The starting design was a 65-residue minibinder of two helices, both laid against a largely helical face of its target, a late competence development ComFB family protein from Eubacteriales.

Target: MNGEDANSYVIKNVVEELVAFHLDDCIAAAGTCGCPRCRADITAYTLNHFPPRYVVTEMGDILVRANMMTPQSGADIIAEVMQAIKVVSQSPHHKSESPVG

Starting design: SEELKKKIREKLESRMNASKPFFAALLDAIRKNPKGKKKDEEFVNHLKKKYFEMFRELIEKLDKQ

A model of the two together, with the target as the first chain:
Amino acid sequence: MNGEDANSYVIKNVVEELVAFHLDDCIAAAGTCGCPRCRADITAYTLNHFPPRYVVTEMGDILVRANMMTPQSGADIIAEVMQAIKVVSQSPHHKSESPVG
Amino acid sequence: SEELKKKIREKLESRMNASKPFFAALLDAIRKNPKGKKKDEEFVNHLKKKYFEMFRELIEKLDKQ
Repeated sequence: MNGEDANSYVIKNVVEELVAFHLDDCIAAAGTCGCPRCRADITAYTLNHFPPRYVVTEMGDILVRANMMTPQSGADIIAEVMQAIKVVSQSPHHKSESPVG
Repeated sequence: SEELKKKIREKLESRMNASKPFFAALLDAIRKNPKGKKKDEEFVNHLKKKYFEMFRELIEKLDKQ
């Protein structure tokens, strides 16, 4: 198939990167569980509230990030991550009987 | 293209410059609030640092295109 270079083209969602950019800071600020399952649940909840922004090239990545690197966009992502933390912590899936939620 | 690179660079610099007064105003509001928390100020300062590091990285990547 296309074998030019295994690393020539990678499709990525810039929104996933921006959520990851804020995730640890938000978890620390909320003082909530940061285990891999909780992180995944928080991330999934957050991503379902934003349209994806797929890019293929470095120029595309830079352009989309330039469009999204505003204080308002950052605040929107943080607010949604904090809402996701609230939802996940109420019914965490890391243990069936965890009282953290 | 050089024309596209120039436009993207101008956008990045404009957003970086607009972010400075935004973070300054947010920090000022936290400091003037009698109930302002030190951890809120630390969070905002940390976020500011991360944003400007990201802007720098994007400009460096753009210059290599």

The binder's first helix ran along target M59, L63, A66, T70 and P71. Its second helix covered target F21, H22, D25, A29 and I78, crossed M69, and ended beside I62 and M59. All structures and binding changes described here were computed, and none was confirmed by measurement. Each mutant was made from the best design so far, the current lead, and compared with it.

For the first mutant, R15Y/H46S, predicted binding deteriorated relative to the start. Binder R15 had hydrogen-bonded to the backbone of target A66 and rested on T70, while binder H46 had hydrogen-bonded to target D25. Tyrosine puts its donor at the end of a rigid ring and serine has little reach, so either bond may have been lost. The mutant could not be placed reliably on the target, leaving no new contacts to inspect.

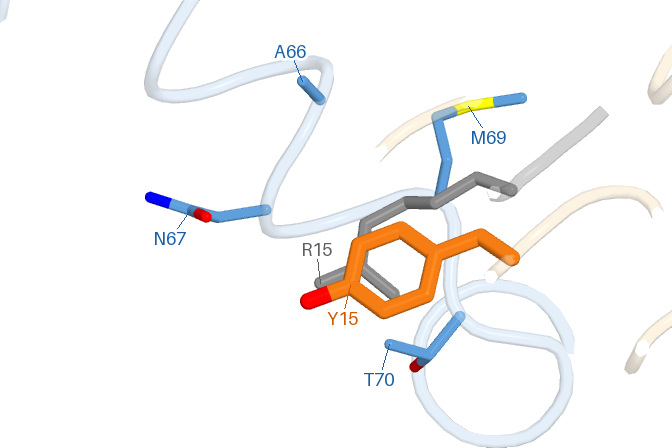
R15Y beside target A66, N67, M69 and T70, with the old side chain in gray, the new one in orange and target residues in blue. The close-ups each come from a single predicted structure, whose polar contacts are dashed; only those that persist from model to model count as bonds in the text.

With F22L/L47H applied, binding was also predicted to be reduced. Binder F22 had lain against target P71, and binder L47 against target I78. The docking became uncertain, so I can only infer that a smaller side chain on the proline, a polar ring beside the isoleucine, or both, suited this nonpolar patch poorly.

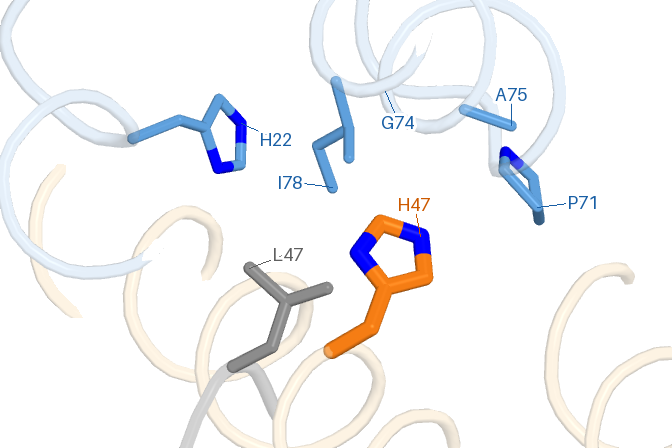
L47H with target H22, P71, G74, A75 and I78.

R15L/F43K pushed predicted binding sharply downward. Leucine has no side-chain donor to offer the backbone of target A66, and lysine replaced the binder ring that had covered target D25 and A29. A lysine might have paired with that aspartate, but no dependable model of the complex emerged to show it.

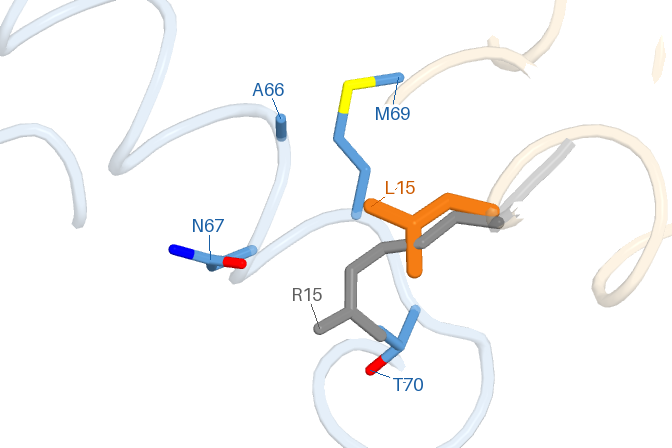
R15L with target A66, N67, M69 and T70.

I read R15N/K50R as a predicted gain for binding, and it became the current lead. Binder N15 kept the hydrogen bond to the backbone of target A66, added one to the backbone of M69, and lay against M69. Binder R50 did what the lysine had done, leaning on target F21, bonding to its backbone and forming a salt bridge with D25. Elsewhere, binder Q65 picked up target I62, and binder K11 lost its hydrogen bond to target N67. A short amide seems well suited to exposed backbone, although the two edits were not separated.

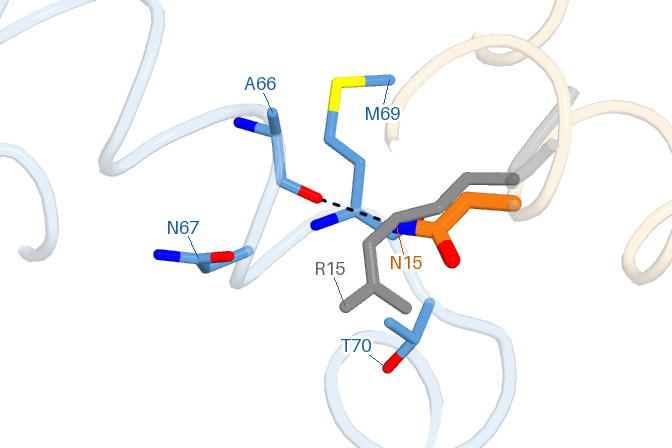
R15N with target A66, N67, M69 and T70.

Against this lead, modelled binding deteriorated for I8V/A18G/Y51H/F55W. Binder Y51 had contacted target F21 and H22 and hydrogen-bonded to H22, whereas the histidine reached only M69. Binder V8 kept target L63 but let go of M59, W55 sat on target M69 as the phenylalanine had, and position 18 still only grazed target P71. A new salt bridge from binder K61 to target D61 was among a few additions that did not compensate. I suspect the shortened side chains at 8 and 51, though glycine may also have loosened the first helix.

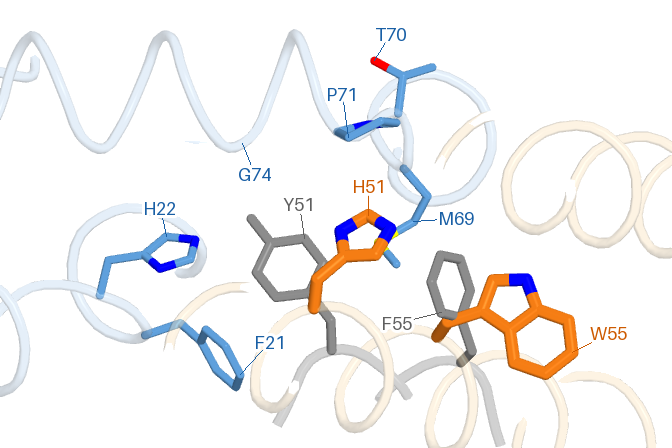
Y51H and F55W with target F21, H22, M69, T70, P71 and G74.

With R50H/L58N applied, expected binding was greatly reduced, and the binder had no well-defined placement. Histidine is shorter than arginine and mostly neutral, so it probably could not maintain both the salt bridge to target D25 and the bond to the F21 backbone. Asparagine also replaced the binder leucine that had rested on target R65.

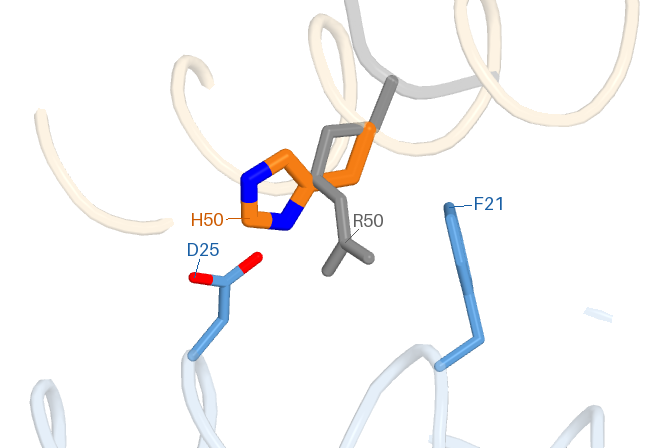
R50H with target F21 and D25.

S1V/A18V drove predicted binding steeply downward. Binder S1 had only brushed target M59, and the valine made no lasting contact. Binder V18 actually met target P71 more fully than the alanine had. However, binder Y51 lost target F21 and H22, hydrogen bond included, and bonded to the backbone of M69 instead. That rearrangement may explain the loss, though how the edits caused it is unclear.

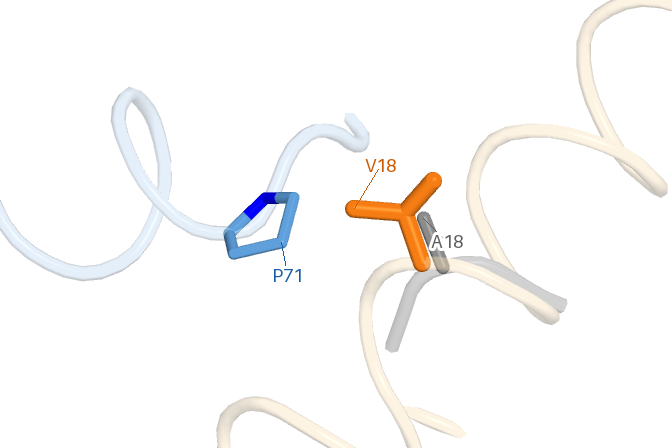
A18V with target P71.

As I see it, F52L/K61R was a computed gain, and it took over as the current lead, with N15 and R50 retained. Binder position 52 had no consistent target contact before or after. Binder K61 had paired with target E58 and lain on I62; arginine kept both and added a salt bridge to target D61, despite approaching the positive charge of target R65. Its broad guanidinium group plausibly serves two carboxylates better than a single amine does, though an indirect effect of L52 remains possible. Meanwhile, binder N15 traded its contacts with target M69 for T70, binder Y51 gained target G74, and binder Q65 left target I62.

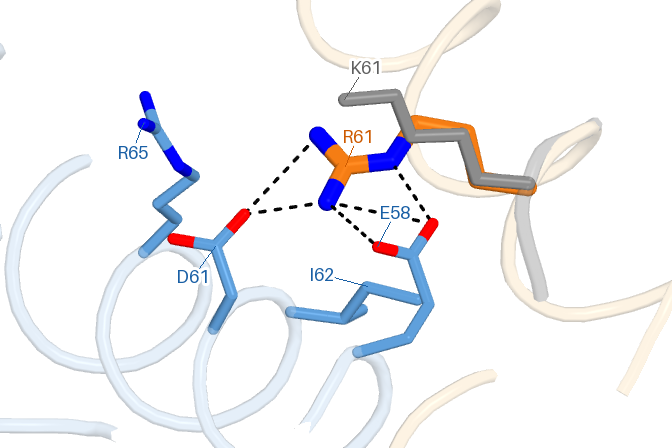
K61R with target E58, D61, I62 and R65.

For F43L/Y51D, predicted binding deteriorated badly. Binder F43 had covered target D25, C26 and A29, and leucine held none of them. Binder Y51 had spanned target F21, H22, M69 and G74, with its hydrogen bond to H22, while aspartate scarcely reached M69. Binder N15 recovered target M69, but two aromatic rings were gone, and a negative charge probably fitted poorly in the largely nonpolar site left by the tyrosine.

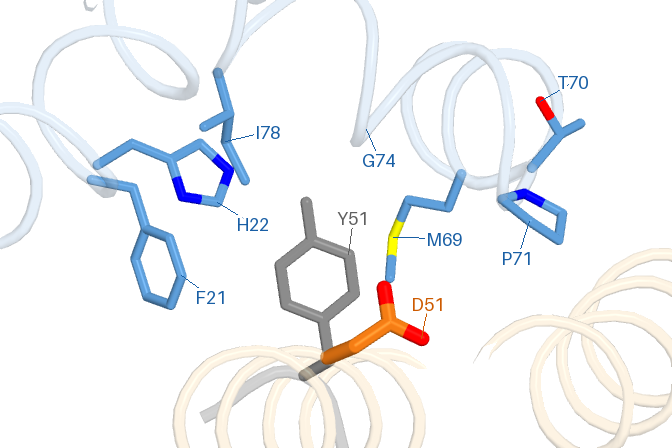
Y51D with target F21, H22, M69, T70, P71, G74 and I78.

With S19D/F22I/K39R/M54A applied, modelled binding was reduced. Binder I22 still met target P71, and binder A54 still met target F21 and M69. Binder positions 19 and 39 lost their faint contacts with target P71 and A29, respectively. The clearer losses lay elsewhere: binder N15 gave up target T70 and its bond to the A66 backbone, and binder L47 left target I78, although binder L26 gained target A75. This suggests a shift in seating that I cannot assign to one edit.

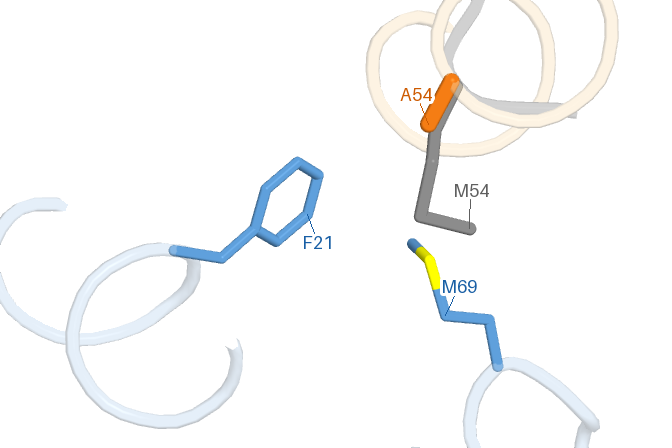
M54A with target F21 and M69.

K39F/L62M moved predicted binding essentially nowhere, and neither edit was kept. Binder K39 had grazed target A29, while phenylalanine lay against A29, I78 and M82. Binder M62 covered target M59 and I62 just as leucine had. The contacts do not explain why the added nonpolar surface brought no benefit.

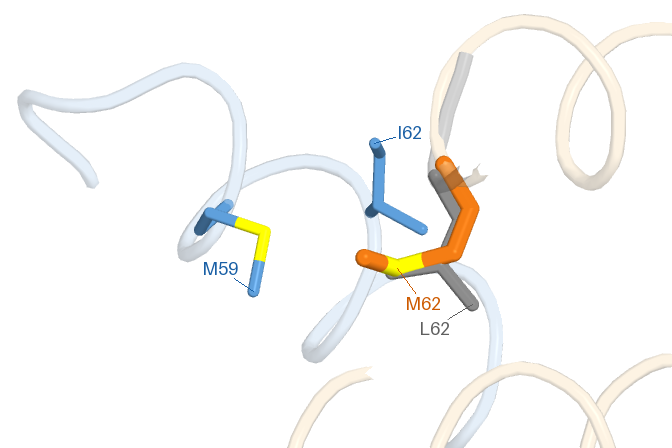
L62M with target M59 and I62.

I would call K11L/A18E a non-event for predicted binding, so the lead stood. Binder L11 rested on target A66 as the lysine had, suggesting that this contact needed only hydrocarbon. Binder E18 gave up the alanine's marginal touch on target P71 at no apparent cost.

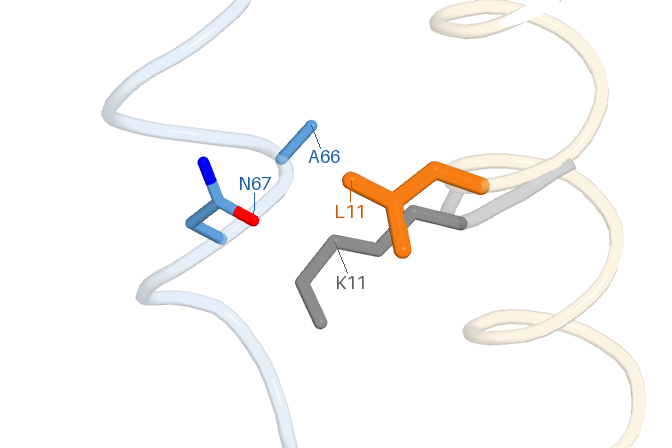
K11L with target A66 and N67.

For L12R/R50A, computed binding deteriorated severely, and no trustworthy docking remained. Alanine cannot supply the salt bridge to target D25 or the side-chain bond to the F21 backbone. Arginine also put a charge where binder L12 had lain on target A66. Together with R50H, this pointed to a need for a long cation at binder position 50, though each mutant carried a second edit.

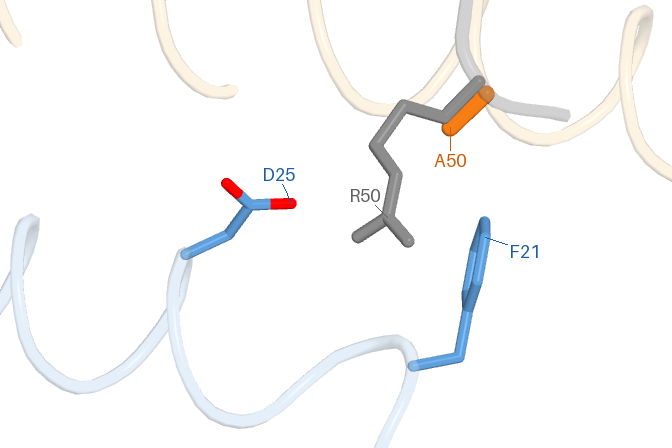
R50A with target F21 and D25.

With Y51S/R61M applied, predicted binding was much reduced. Binder S51 hardly reached target M69 and lost F21, H22 and G74. Binder M61 kept target I62 and removed the like-charge approach to R65, but forfeited the salt bridges to E58 and D61. Added contacts from binder N15 to target M69 and binder H46 to target D25 did not make up for this. Histidine, aspartate and serine at position 51 had now all lost the bond to target H22, which suggests that tyrosine's reach mattered.

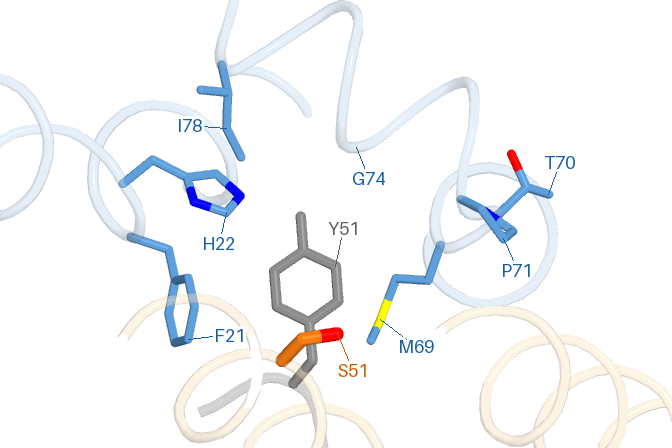
Y51S with target F21, H22, M69, T70, P71, G74 and I78.

K11I/P21A/M54V/I59F pushed predicted binding upward, and all four edits joined the current lead. Binder I11 lay on target N67 as well as A66, where lysine had met only A66. Binder V54 kept the methionine's contacts with target F21 and M69, while binder Y51 lost target G74. Binder positions 21 and 59 made no stable target contact in either form. Replacing a proline inside the first helix may have steadied it, but the contacts changed too little to say which edit helped.

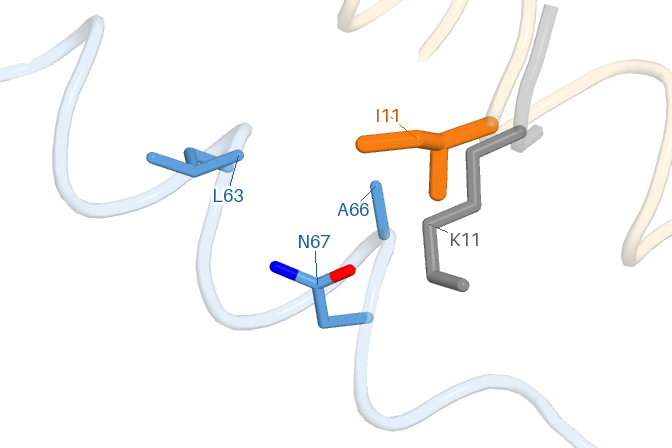
K11I with target L63, A66 and N67.

To my eye, L4P/I8L was a predicted loss for binding. Binder L8 added target I62 to the isoleucine's contacts with M59 and L63, and binder S19 gained a bond to the backbone of target M69. But binder P4 only skimmed target M59, on which leucine had rested, and binder I11 came away from target A66 and N67. Proline may have disturbed the start of the helix, although the edit at position 8 could have contributed.

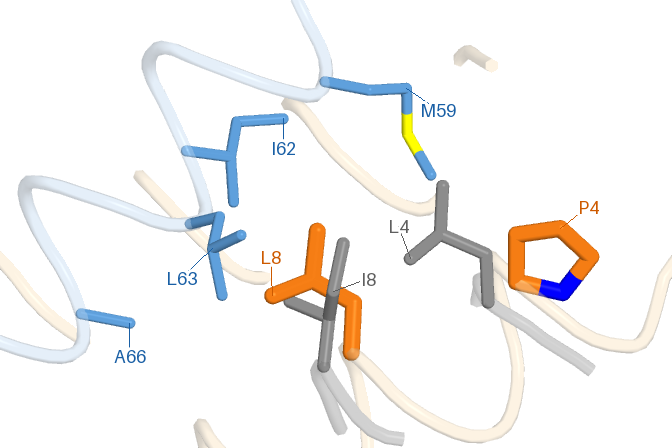
I8L and L4P with target M59, I62, L63 and A66.

The best design overall therefore carried K11I/R15N/P21A/K50R/F52L/M54V/I59F/K61R. It was predicted to bind far better than the start, and its interface was modelled with confidence.

Final design: SEELKKKIREILESNMNASKAFFAALLDAIRKNPKGKKKDEEFVNHLKKRYLEVFRELFERLDKQ

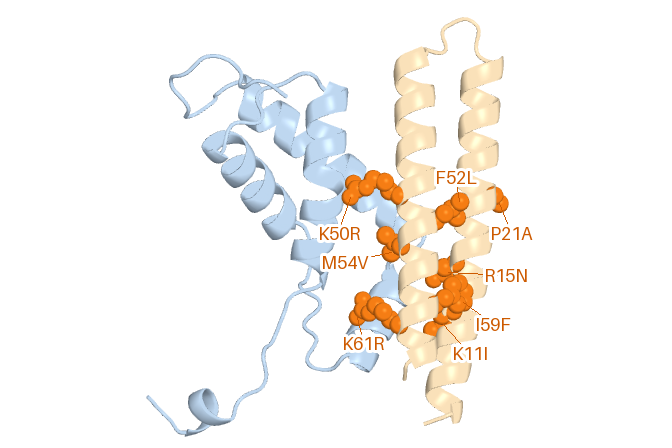
The whole final complex, with the target in pale blue, the binder in pale orange and side chains that differ from the start as orange spheres.

Since every mutant combined edits, the preferences at single positions are inferences. For this target, the predictions favor a long positive side chain at binder position 50, bridging target D25 and the F21 backbone, and tyrosine at 51, lying across target F21, H22 and M69 and bonding to H22. They favor asparagine at 15 as a donor to the backbone of target A66, and arginine at 61 facing target E58 and D61. Binder F43 and H46 complete the cover around target D25.

Around these anchors, the predictions favor nonpolar side chains: binder 4, 8 and 62 over the target's M59, I62 and L63 patch, 11 and 12 on target A66, 22 on target P71, 47 on target I78, 54 and 55 on target M69, and 58 against target R65. They argue against shortening binder 50 or 51, removing the ring at 43, placing tyrosine or leucine at 15, introducing polar groups at 12, 47 or 58, and putting proline in the first helix. Extra contact at binder 8, 18 or 39 came with no predicted gain, so preserving the anchors appears to matter more than covering additional surface.